Shaping an antibody against YoeB

Our target was YoeB, a putative mRNA interferase. Its site combined a helical stretch, hydrophobic strand residues, and loops that included the C-terminal tail. Every structure and binding effect described here was a computer prediction, never a measurement.

The target sequence: MSQKTKLQNKKAATENAQVSFTTIGWEDFEHWRASDTKIHAEICRLIGECMRTPFEGLGKPEPLKGDLSGYWSRRITKEHRFVYYFSAGMLTVIACRYHY

The starting antibody Fv: VH: DVQLQESGPSLVKPSQTLSLTCSVTGDSLSFFRRSWIRKFPGNRLEYMGYVTLLGGTKYNPSLKSRISITRDTSKNQYYLDLNSVTTEDTATYYCANKSLKYWGQGTLVTVSA VL: DIVLTQSPATLSVTPGNSVSLSCRASQSIDKSLHWYQQKSHESPRLLIKYASESLSGIPSRFSGSGSGTDFTLSINSVETEDFGMYFCQQEKSFPPTFGGGTKLEIK

In silico complex, binder last:
Amino acid sequence: MSQKTKLQNKKAATENAQVSFTTIGWEDFEHWRASDTKIHAEICRLIGECMRTPFEGLGKPEPLKGDLSGYWSRRITKEHRFVYYFSAGMLTVIACRYHY
Amino acid sequence: DVQLQESGPSLVKPSQTLSLTCSVTGDSLSFFRRSWIRKFPGNRLEYMGYVTLLGGTKYNPSLKSRISITRDTSKNQYYLDLNSVTTEDTATYYCANKSLKYWGQGTLVTVSA
Amino acid sequence: DIVLTQSPATLSVTPGNSVSLSCRASQSIDKSLHWYQQKSHESPRLLIKYASESLSGIPSRFSGSGSGTDFTLSINSVETEDFGMYFCQQEKSFPPTFGGGTKLEIK
Repeated sequence: MSQKTKLQNKKAATENAQVSFTTIGWEDFEHWRASDTKIHAEICRLIGECMRTPFEGLGKPEPLKGDLSGYWSRRITKEHRFVYYFSAGMLTVIACRYHY
Repeated sequence: DVQLQESGPSLVKPSQTLSLTCSVTGDSLSFFRRSWIRKFPGNRLEYMGYVTLLGGTKYNPSLKSRISITRDTSKNQYYLDLNSVTTEDTATYYCANKSLKYWGQGTLVTVSA
Repeated sequence: DIVLTQSPATLSVTPGNSVSLSCRASQSIDKSLHWYQQKSHESPRLLIKYASESLSGIPSRFSGSGSGTDFTLSINSVETEDFGMYFCQQEKSFPPTFGGGTKLEIK
């Protein structure tokens, strides 16, 4: 694979990366933005980590079961979890406050 | 439109279990966390607890030995059980989403012999 | 639990005048305070979120201010449909707690 082709693939992946929020995910994110800048920053760090390595890395990612099979969870704190879905270059933040 | 509606008996005898149902219409994922709140005579509001779509719960410590909140995702319903009620549990019970933006109409439950 | 103290308990006002309702938290809750209106025989209605953020469908005469421990709901030019109970609610820590309410009534 040529150096030019590797650069083109990297650019395409970056340009196609997307983050979306469910209504609950966005409400949780707003809460942390308003009330705790350290937790808000940790969630932003987890978002970045999910975009780089969706199923490994920070926060001890684990798959969920039952009705949310296919969704994943990472630890924000002892009390709070980051619940997400990742497919086809798109991260969907389902919830990021409280424990499931 | 998202709507919530409480249902259940309006009269419960002391020592029995108070059981209510909340029926939700609309996008079920927008109600990932589903709450019960009650309002006592005299306008005091108390948050009781929530259940998540995955069945996780968190209860007000004032109630945790007596309260159970469950759900049935196939029916888009969730439930409140409050054990060993007394007349002090007489209140209007509301279901709501966790952000408390969408509320049911409320149902008055009287605990009386 | 975080205690919210609302004052006054009752506020009598002539329609057309402006009022301010107070909510004080027992500890800092940053901006994690919400205001509700509840009229007789109705469910609570969210008026203001995060101390000062407006919502669609809420008349612009309602506004909120404050952060930390001291919060104010202001109603500019009170209308007859505004009479009823007003509650503040904190969402900083679990359990969410409510103030004891302020009754807004016609003078």

Numbering ran sequentially along each chain, without an antibody numbering scheme. Antibody residues are marked heavy or light, and unmarked residues belong to the target.

(1) We began with heavy p.Leu29Arg + light p.Asp30Gly. The leucine, in CDR-H1, grazed Ile24, and the aspartate, in CDR-L1, rested against Ser35. The pair was expected to weaken the complex, so the starting design remained the running best. No reliable pose emerged, leaving either swap a possible cause.

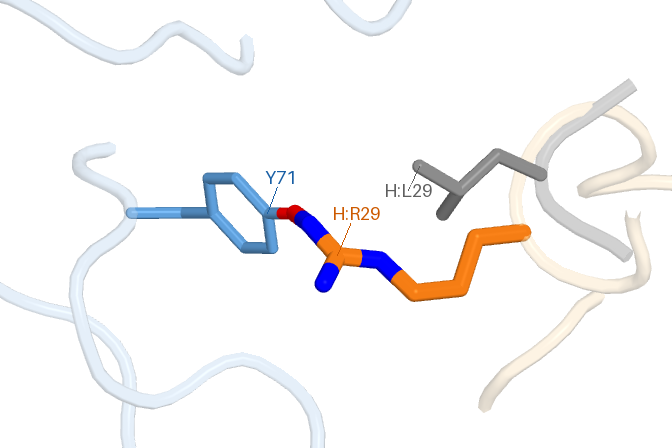
Heavy p.Leu29Arg near target Tyr71, with the old side chain gray, the new one orange and target residues blue. Throughout, dashed lines are the polar contacts of just the one model drawn; the discussion ignores those that don't recur across predictions.

(2) Next came heavy p.Leu29Tyr + light p.Asp30Gly, replacing the same neighbors of Ile24 and Ser35. This variant was predicted to bind less avidly than the running best and was dropped. Its pose was also uncertain. Bulk at heavy 29 or the shared glycine's flexibility might have been responsible.

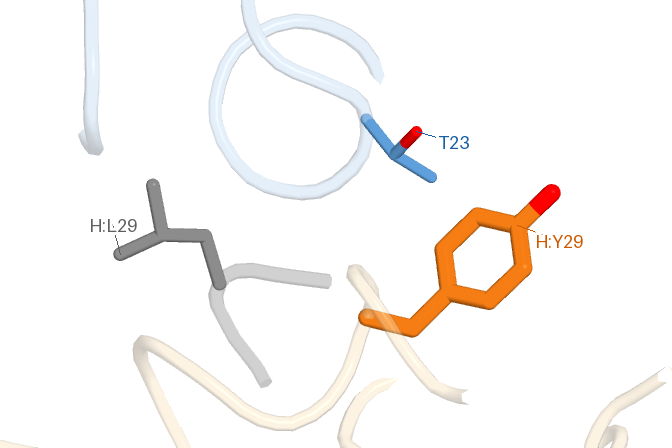
Heavy p.Leu29Tyr near target Thr23, overlaid on the earlier design's pose.

(3) Heavy p.Leu53Tyr changed a CDR-H2 leucine that just brushed Leu68. With this swap, engagement looked likely to be preserved, and the running best stood. The tyrosine lay against Asp67 and Leu68, but the pose shifted. Heavy Phe31 gained hydrophobic contacts while heavy Arg33 lost its bonds to Asp28 and Arg97, so gains and losses may have canceled.

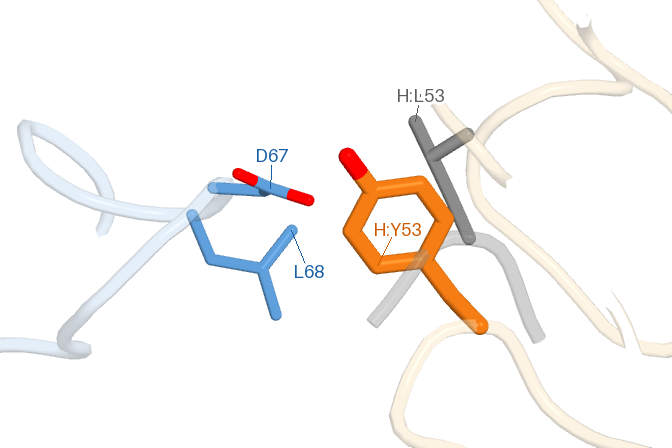
Heavy p.Leu53Tyr with target Asp67 and Leu68.

(4) Light p.Glu91Asp shortened a CDR-L3 residue that packed against Arg97, forming a salt bridge and, through its own backbone, a hydrogen bond. The computed guess was stronger binding, and this became the running best. Aspartate kept both bonds, and light Lys31 gained a backbone hydrogen bond with Ala34, although heavy Arg71 lost its bridge to Asp67. Perhaps the shorter acid let the light chain sit better.

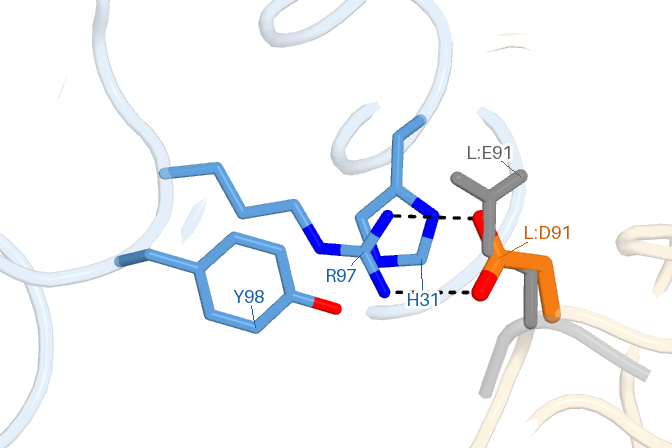
Light p.Glu91Asp with target His31, Arg97 and Tyr98.

(5) In heavy p.Ser30Ala + p.Leu54Lys + p.Ser99Glu, the first serine had skimmed Ile24, the leucine had packed against Leu68 and Tyr100, and the CDR-H3 serine had hydrogen-bonded to Glu27. The trio was expected to weaken the complex greatly and was discarded. No dependable pose was found. Lysine on a hydrophobic patch and glutamate beside Glu27 were both plausible liabilities.

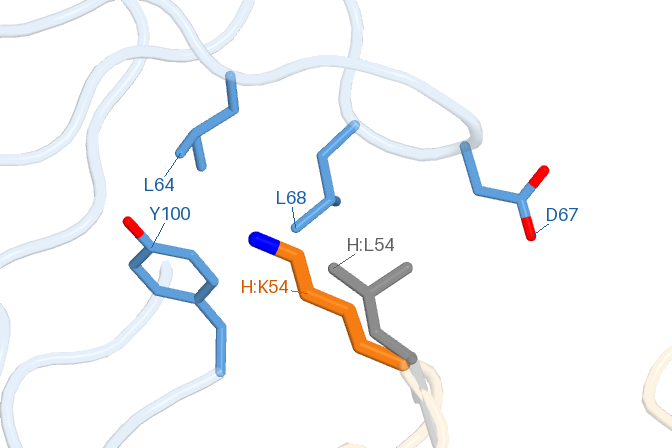
Heavy p.Leu54Lys with target Leu64, Asp67, Leu68 and Tyr100, overlaid on the earlier design's pose.

(6) Then came heavy p.Leu29Arg + p.Phe31Ile. The leucine now had no lasting contact, while the phenylalanine nestled against Leu68, Tyr71 and Ile94. This mutant was predicted to bind far less avidly and was set aside. Its placement was uncertain. Isoleucine may have filled the ring's space poorly, though the arginine had also appeared in variant 1.

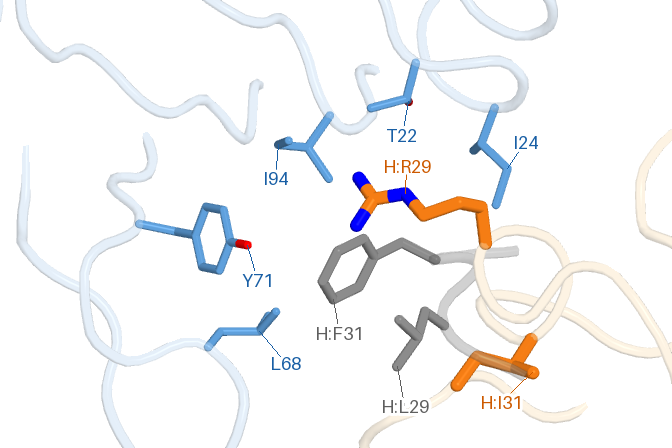
Heavy p.Phe31Ile + p.Leu29Arg with target Thr22, Ile24, Leu68, Tyr71 and Ile94, overlaid on the earlier design's pose.

(7) Heavy p.Gly56Arg added a side chain where CDR-H2 had made no steady contact. Engagement looked likely to be enhanced, and the swap was carried forward. The arginine packed against His99 and hydrogen-bonded to it, so its length probably extended the interface along the target's tail.

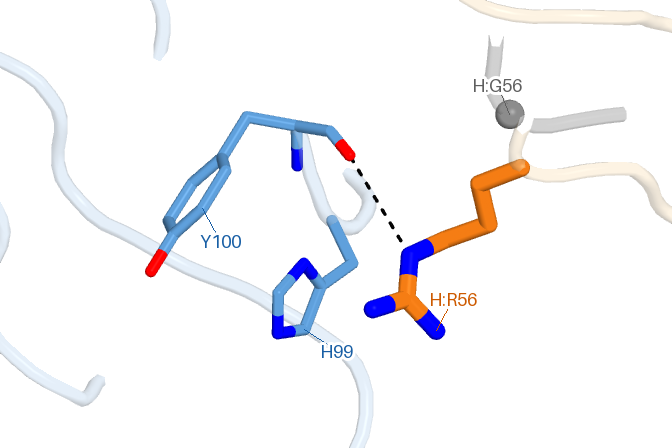
Heavy p.Gly56Arg with target His99 and Tyr100.

(8) Heavy p.Ser30Gln + light p.Ile29Val + light p.Asp30Lys replaced two residues without stable contacts and an aspartate that now only brushed Ala34 and Ser35. The prediction was tighter binding, and all three joined the running best. Glutamine grazed Ile24, valine grazed Ala34, and lysine leaned on Ser35. A positive charge may have suited the nearby Asp36, but no swap was tested alone.

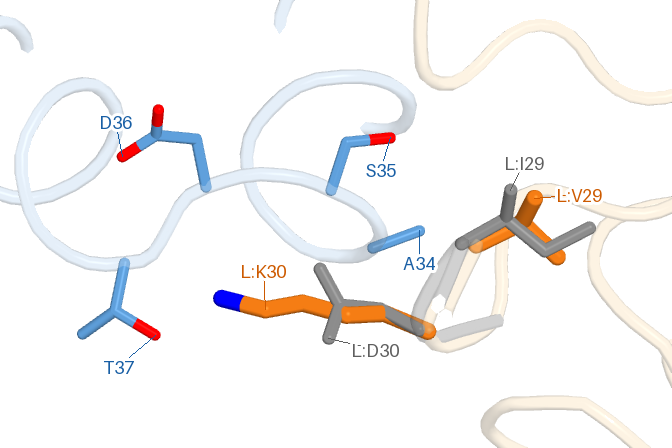
Light p.Asp30Lys + p.Ile29Val with target Ala34, Ser35, Asp36 and Thr37.

(9) In heavy p.Leu29Gly + p.Lys98Ser, the leucine had lightly touched Ile24, and the CDR-H3 lysine had packed against Tyr98, close to the positive Arg97. The pair was expected to strengthen the complex and was kept. Neither new residue held a steady contact. Relieving charge repulsion may have outweighed the lost packing, though glycine could also have helped by freeing its loop.

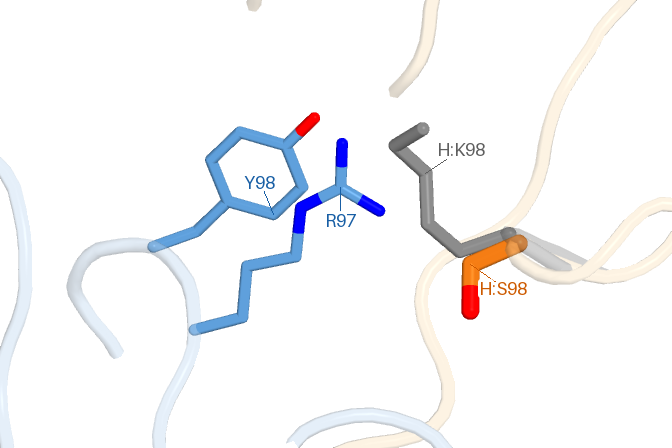
Heavy p.Lys98Ser with target Arg97 and Tyr98.

(10) Heavy p.Phe32Asp + light p.Ser32Thr changed a ring lying against Ile24 and a serine hydrogen-bonded to Ser35. This mutant was predicted to bind more avidly and became the running best. Aspartate still met Ile24, threonine packed against Ala34 and Ser35, and heavy Leu53 settled onto Leu68. The contacts did not clearly explain the gain, since an acid is an unlikely partner for isoleucine.

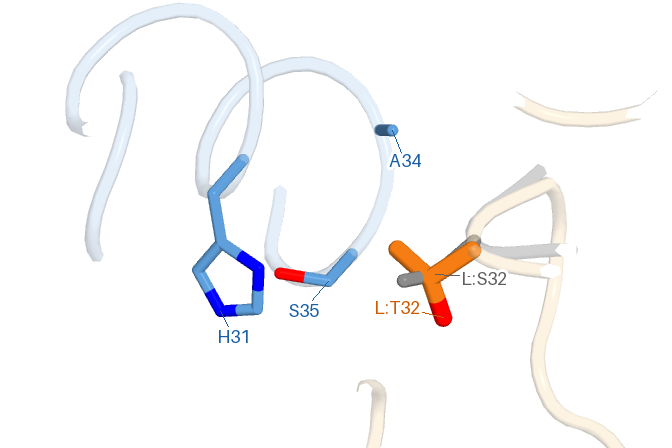
Light p.Ser32Thr with target His31, Ala34 and Ser35.

(11) Heavy p.Leu53Tyr returned, this time replacing a leucine packed against Leu68. Engagement looked likely to stay about the same, so leucine remained. Tyrosine again reached Asp67 and Leu68. Heavy Thr52 and heavy Arg56 picked up Tyr100 while heavy Leu54 lost it, suggesting another even exchange.

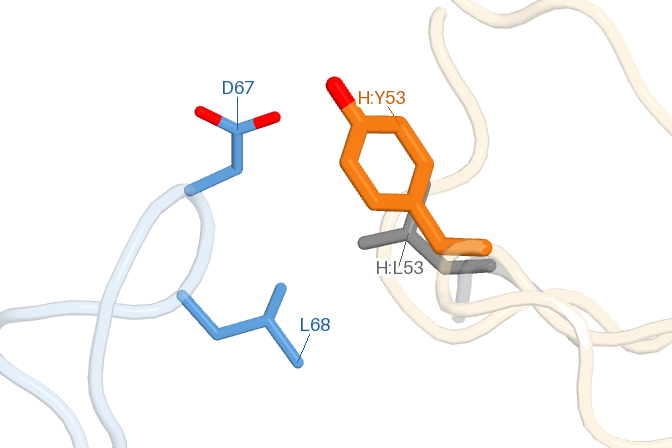
Heavy p.Leu53Tyr with target Asp67 and Leu68.

(12) Light p.Thr32Ala trimmed the residue lying against Ala34 and Ser35. The computed guess was essentially unchanged binding, and threonine stayed. Alanine only skimmed those residues, but light Lys31 regained its backbone hydrogen bond with Ala34, perhaps compensating. Threonine's packing therefore seemed dispensable.

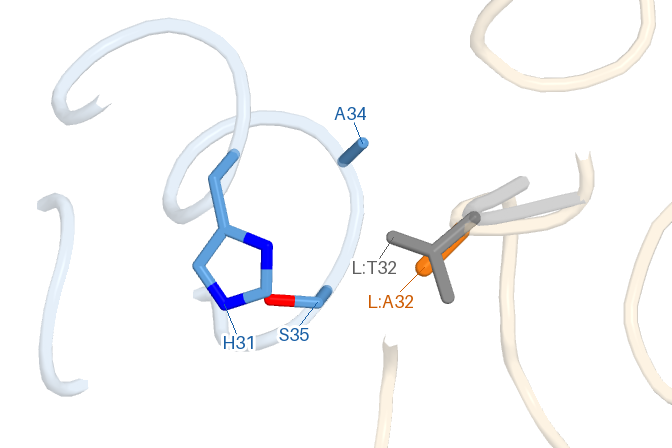
Light p.Thr32Ala with target His31, Ala34 and Ser35.

(13) Next was heavy p.Leu54Val + heavy p.Arg56Gln + light p.Tyr50Asn. The leucine had touched Leu68 and Tyr100, and the arginine had held His99. The CDR-L2 tyrosine had covered Glu30, His31 and Ala34, hydrogen-bonding to His31's backbone. The trio was expected to weaken the complex sharply and was dropped. Valine kept only Leu68, asparagine kept only Ala34, and glutamine merely grazed the tail. Shorter side chains probably surrendered too much surface, with each one's share unknown.

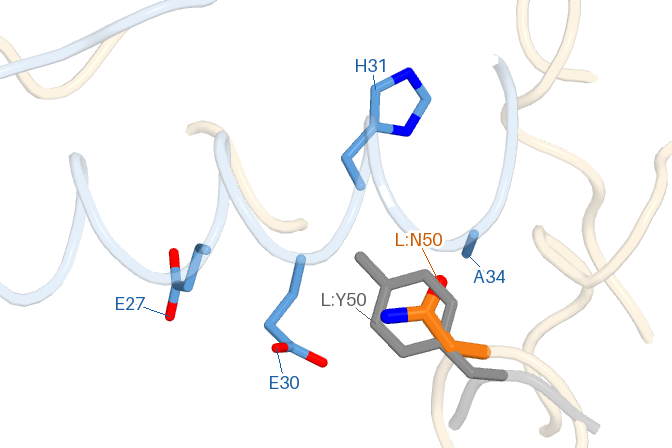
Light p.Tyr50Asn with target Glu27, Glu30, His31 and Ala34.

(14) We then had heavy p.Phe31Leu + heavy p.Arg33Phe + light p.Phe94Leu. Heavy Phe31 had contacted Leu68, Tyr71, Val83, Ile94, Ala95 and Tyr100. The arginine had bridged to Asp28, bonded to Arg97's backbone and packed against Tyr98, which light Phe94 brushed. This mutant was predicted to bind less avidly and was not kept. Heavy Leu31 missed both tyrosines, heavy Phe33 retained only Tyr98, and light Leu94 lost touch. Reduced aromatic packing and lost polar bonds could both have contributed.

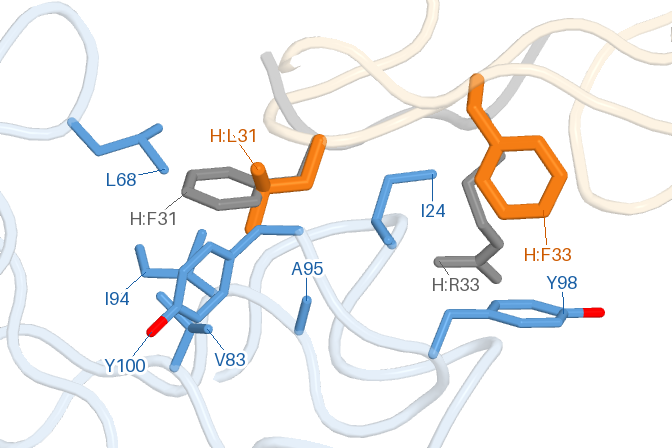
Heavy p.Phe31Leu + p.Arg33Phe with target Ile24, Leu68, Val83, Ile94, Ala95, Tyr98 and Tyr100.

(15) Heavy p.Arg56Lys + light p.Thr32Pro altered the hydrogen-bonding partner of His99 and the neighbor of Ala34 and Ser35. Engagement looked likely to be impaired, so the running best stood. Both new residues kept the packing, but lysine made no hydrogen bond. That loss, or proline's backbone constraint, may have been the cost.

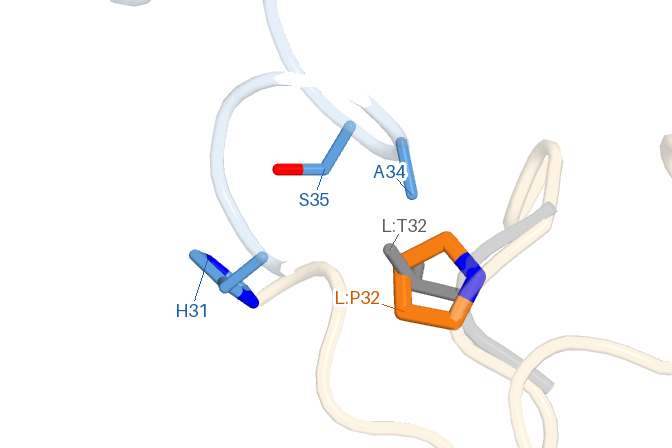
Light p.Thr32Pro with target His31, Ala34 and Ser35.

(16) Light p.Asp91Tyr replaced the acid that bridged to Arg97. The prediction was weaker binding, and aspartate stayed. Tyrosine packed against Arg97 and bonded to it through its own backbone, but this apparently could not replace the charge pairing that both acids had supplied.

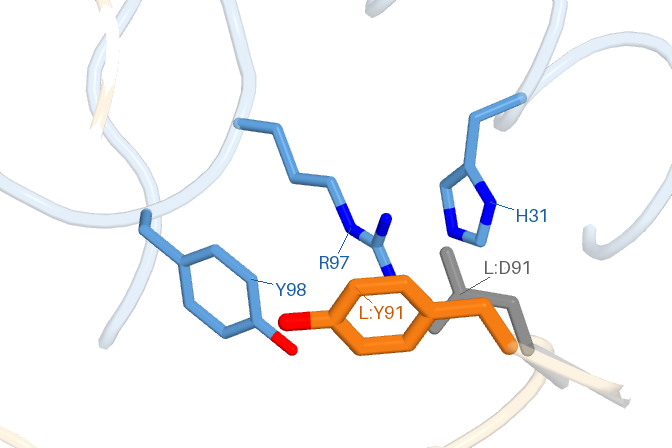
Light p.Asp91Tyr with target His31, Arg97 and Tyr98.

The overall best was variant 10, which had a confidently modelled interface and was predicted to bind far better than the start. It carried heavy p.Leu29Gly + p.Ser30Gln + p.Phe32Asp + p.Gly56Arg + p.Lys98Ser and light p.Ile29Val + p.Asp30Lys + p.Ser32Thr + p.Glu91Asp.

Its sequence: VH: DVQLQESGPSLVKPSQTLSLTCSVTGDSGQFDRRSWIRKFPGNRLEYMGYVTLLGRTKYNPSLKSRISITRDTSKNQYYLDLNSVTTEDTATYYCANSSLKYWGQGTLVTVSA VL: DIVLTQSPATLSVTPGNSVSLSCRASQSVKKTLHWYQQKSHESPRLLIKYASESLSGIPSRFSGSGSGTDFTLSINSVETEDFGMYFCQQDKSFPPTFGGGTKLEIK

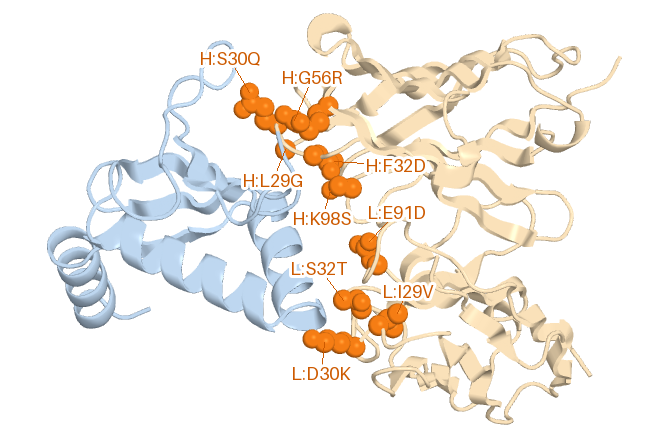
The final complex, with the target pale blue, the antibody pale orange and side chains that differ from the start as orange spheres.

So what did this target want? Single swaps gave the clearest evidence: the predictions favored a short acid at light 91 for Arg97, and arginine at heavy 56 for His99. Combined swaps suggested keeping an aromatic ring at heavy 31 for the patch around Leu68 and Ile94, leucine at heavy 54 for Leu68 and Tyr100, arginine at heavy 33 for Asp28, and tyrosine at light 50 along the helix. They also favored a small neutral residue at heavy 98, away from charge conflict with Arg97. Heavy 53 tolerated leucine or tyrosine, and light 32 threonine or alanine. The predictions argued against losing the acid at light 91 and, more tentatively, against bulkier residues at heavy 29, a charge at heavy 54, an acid facing Glu27, or shortening the side chains that carried the interface.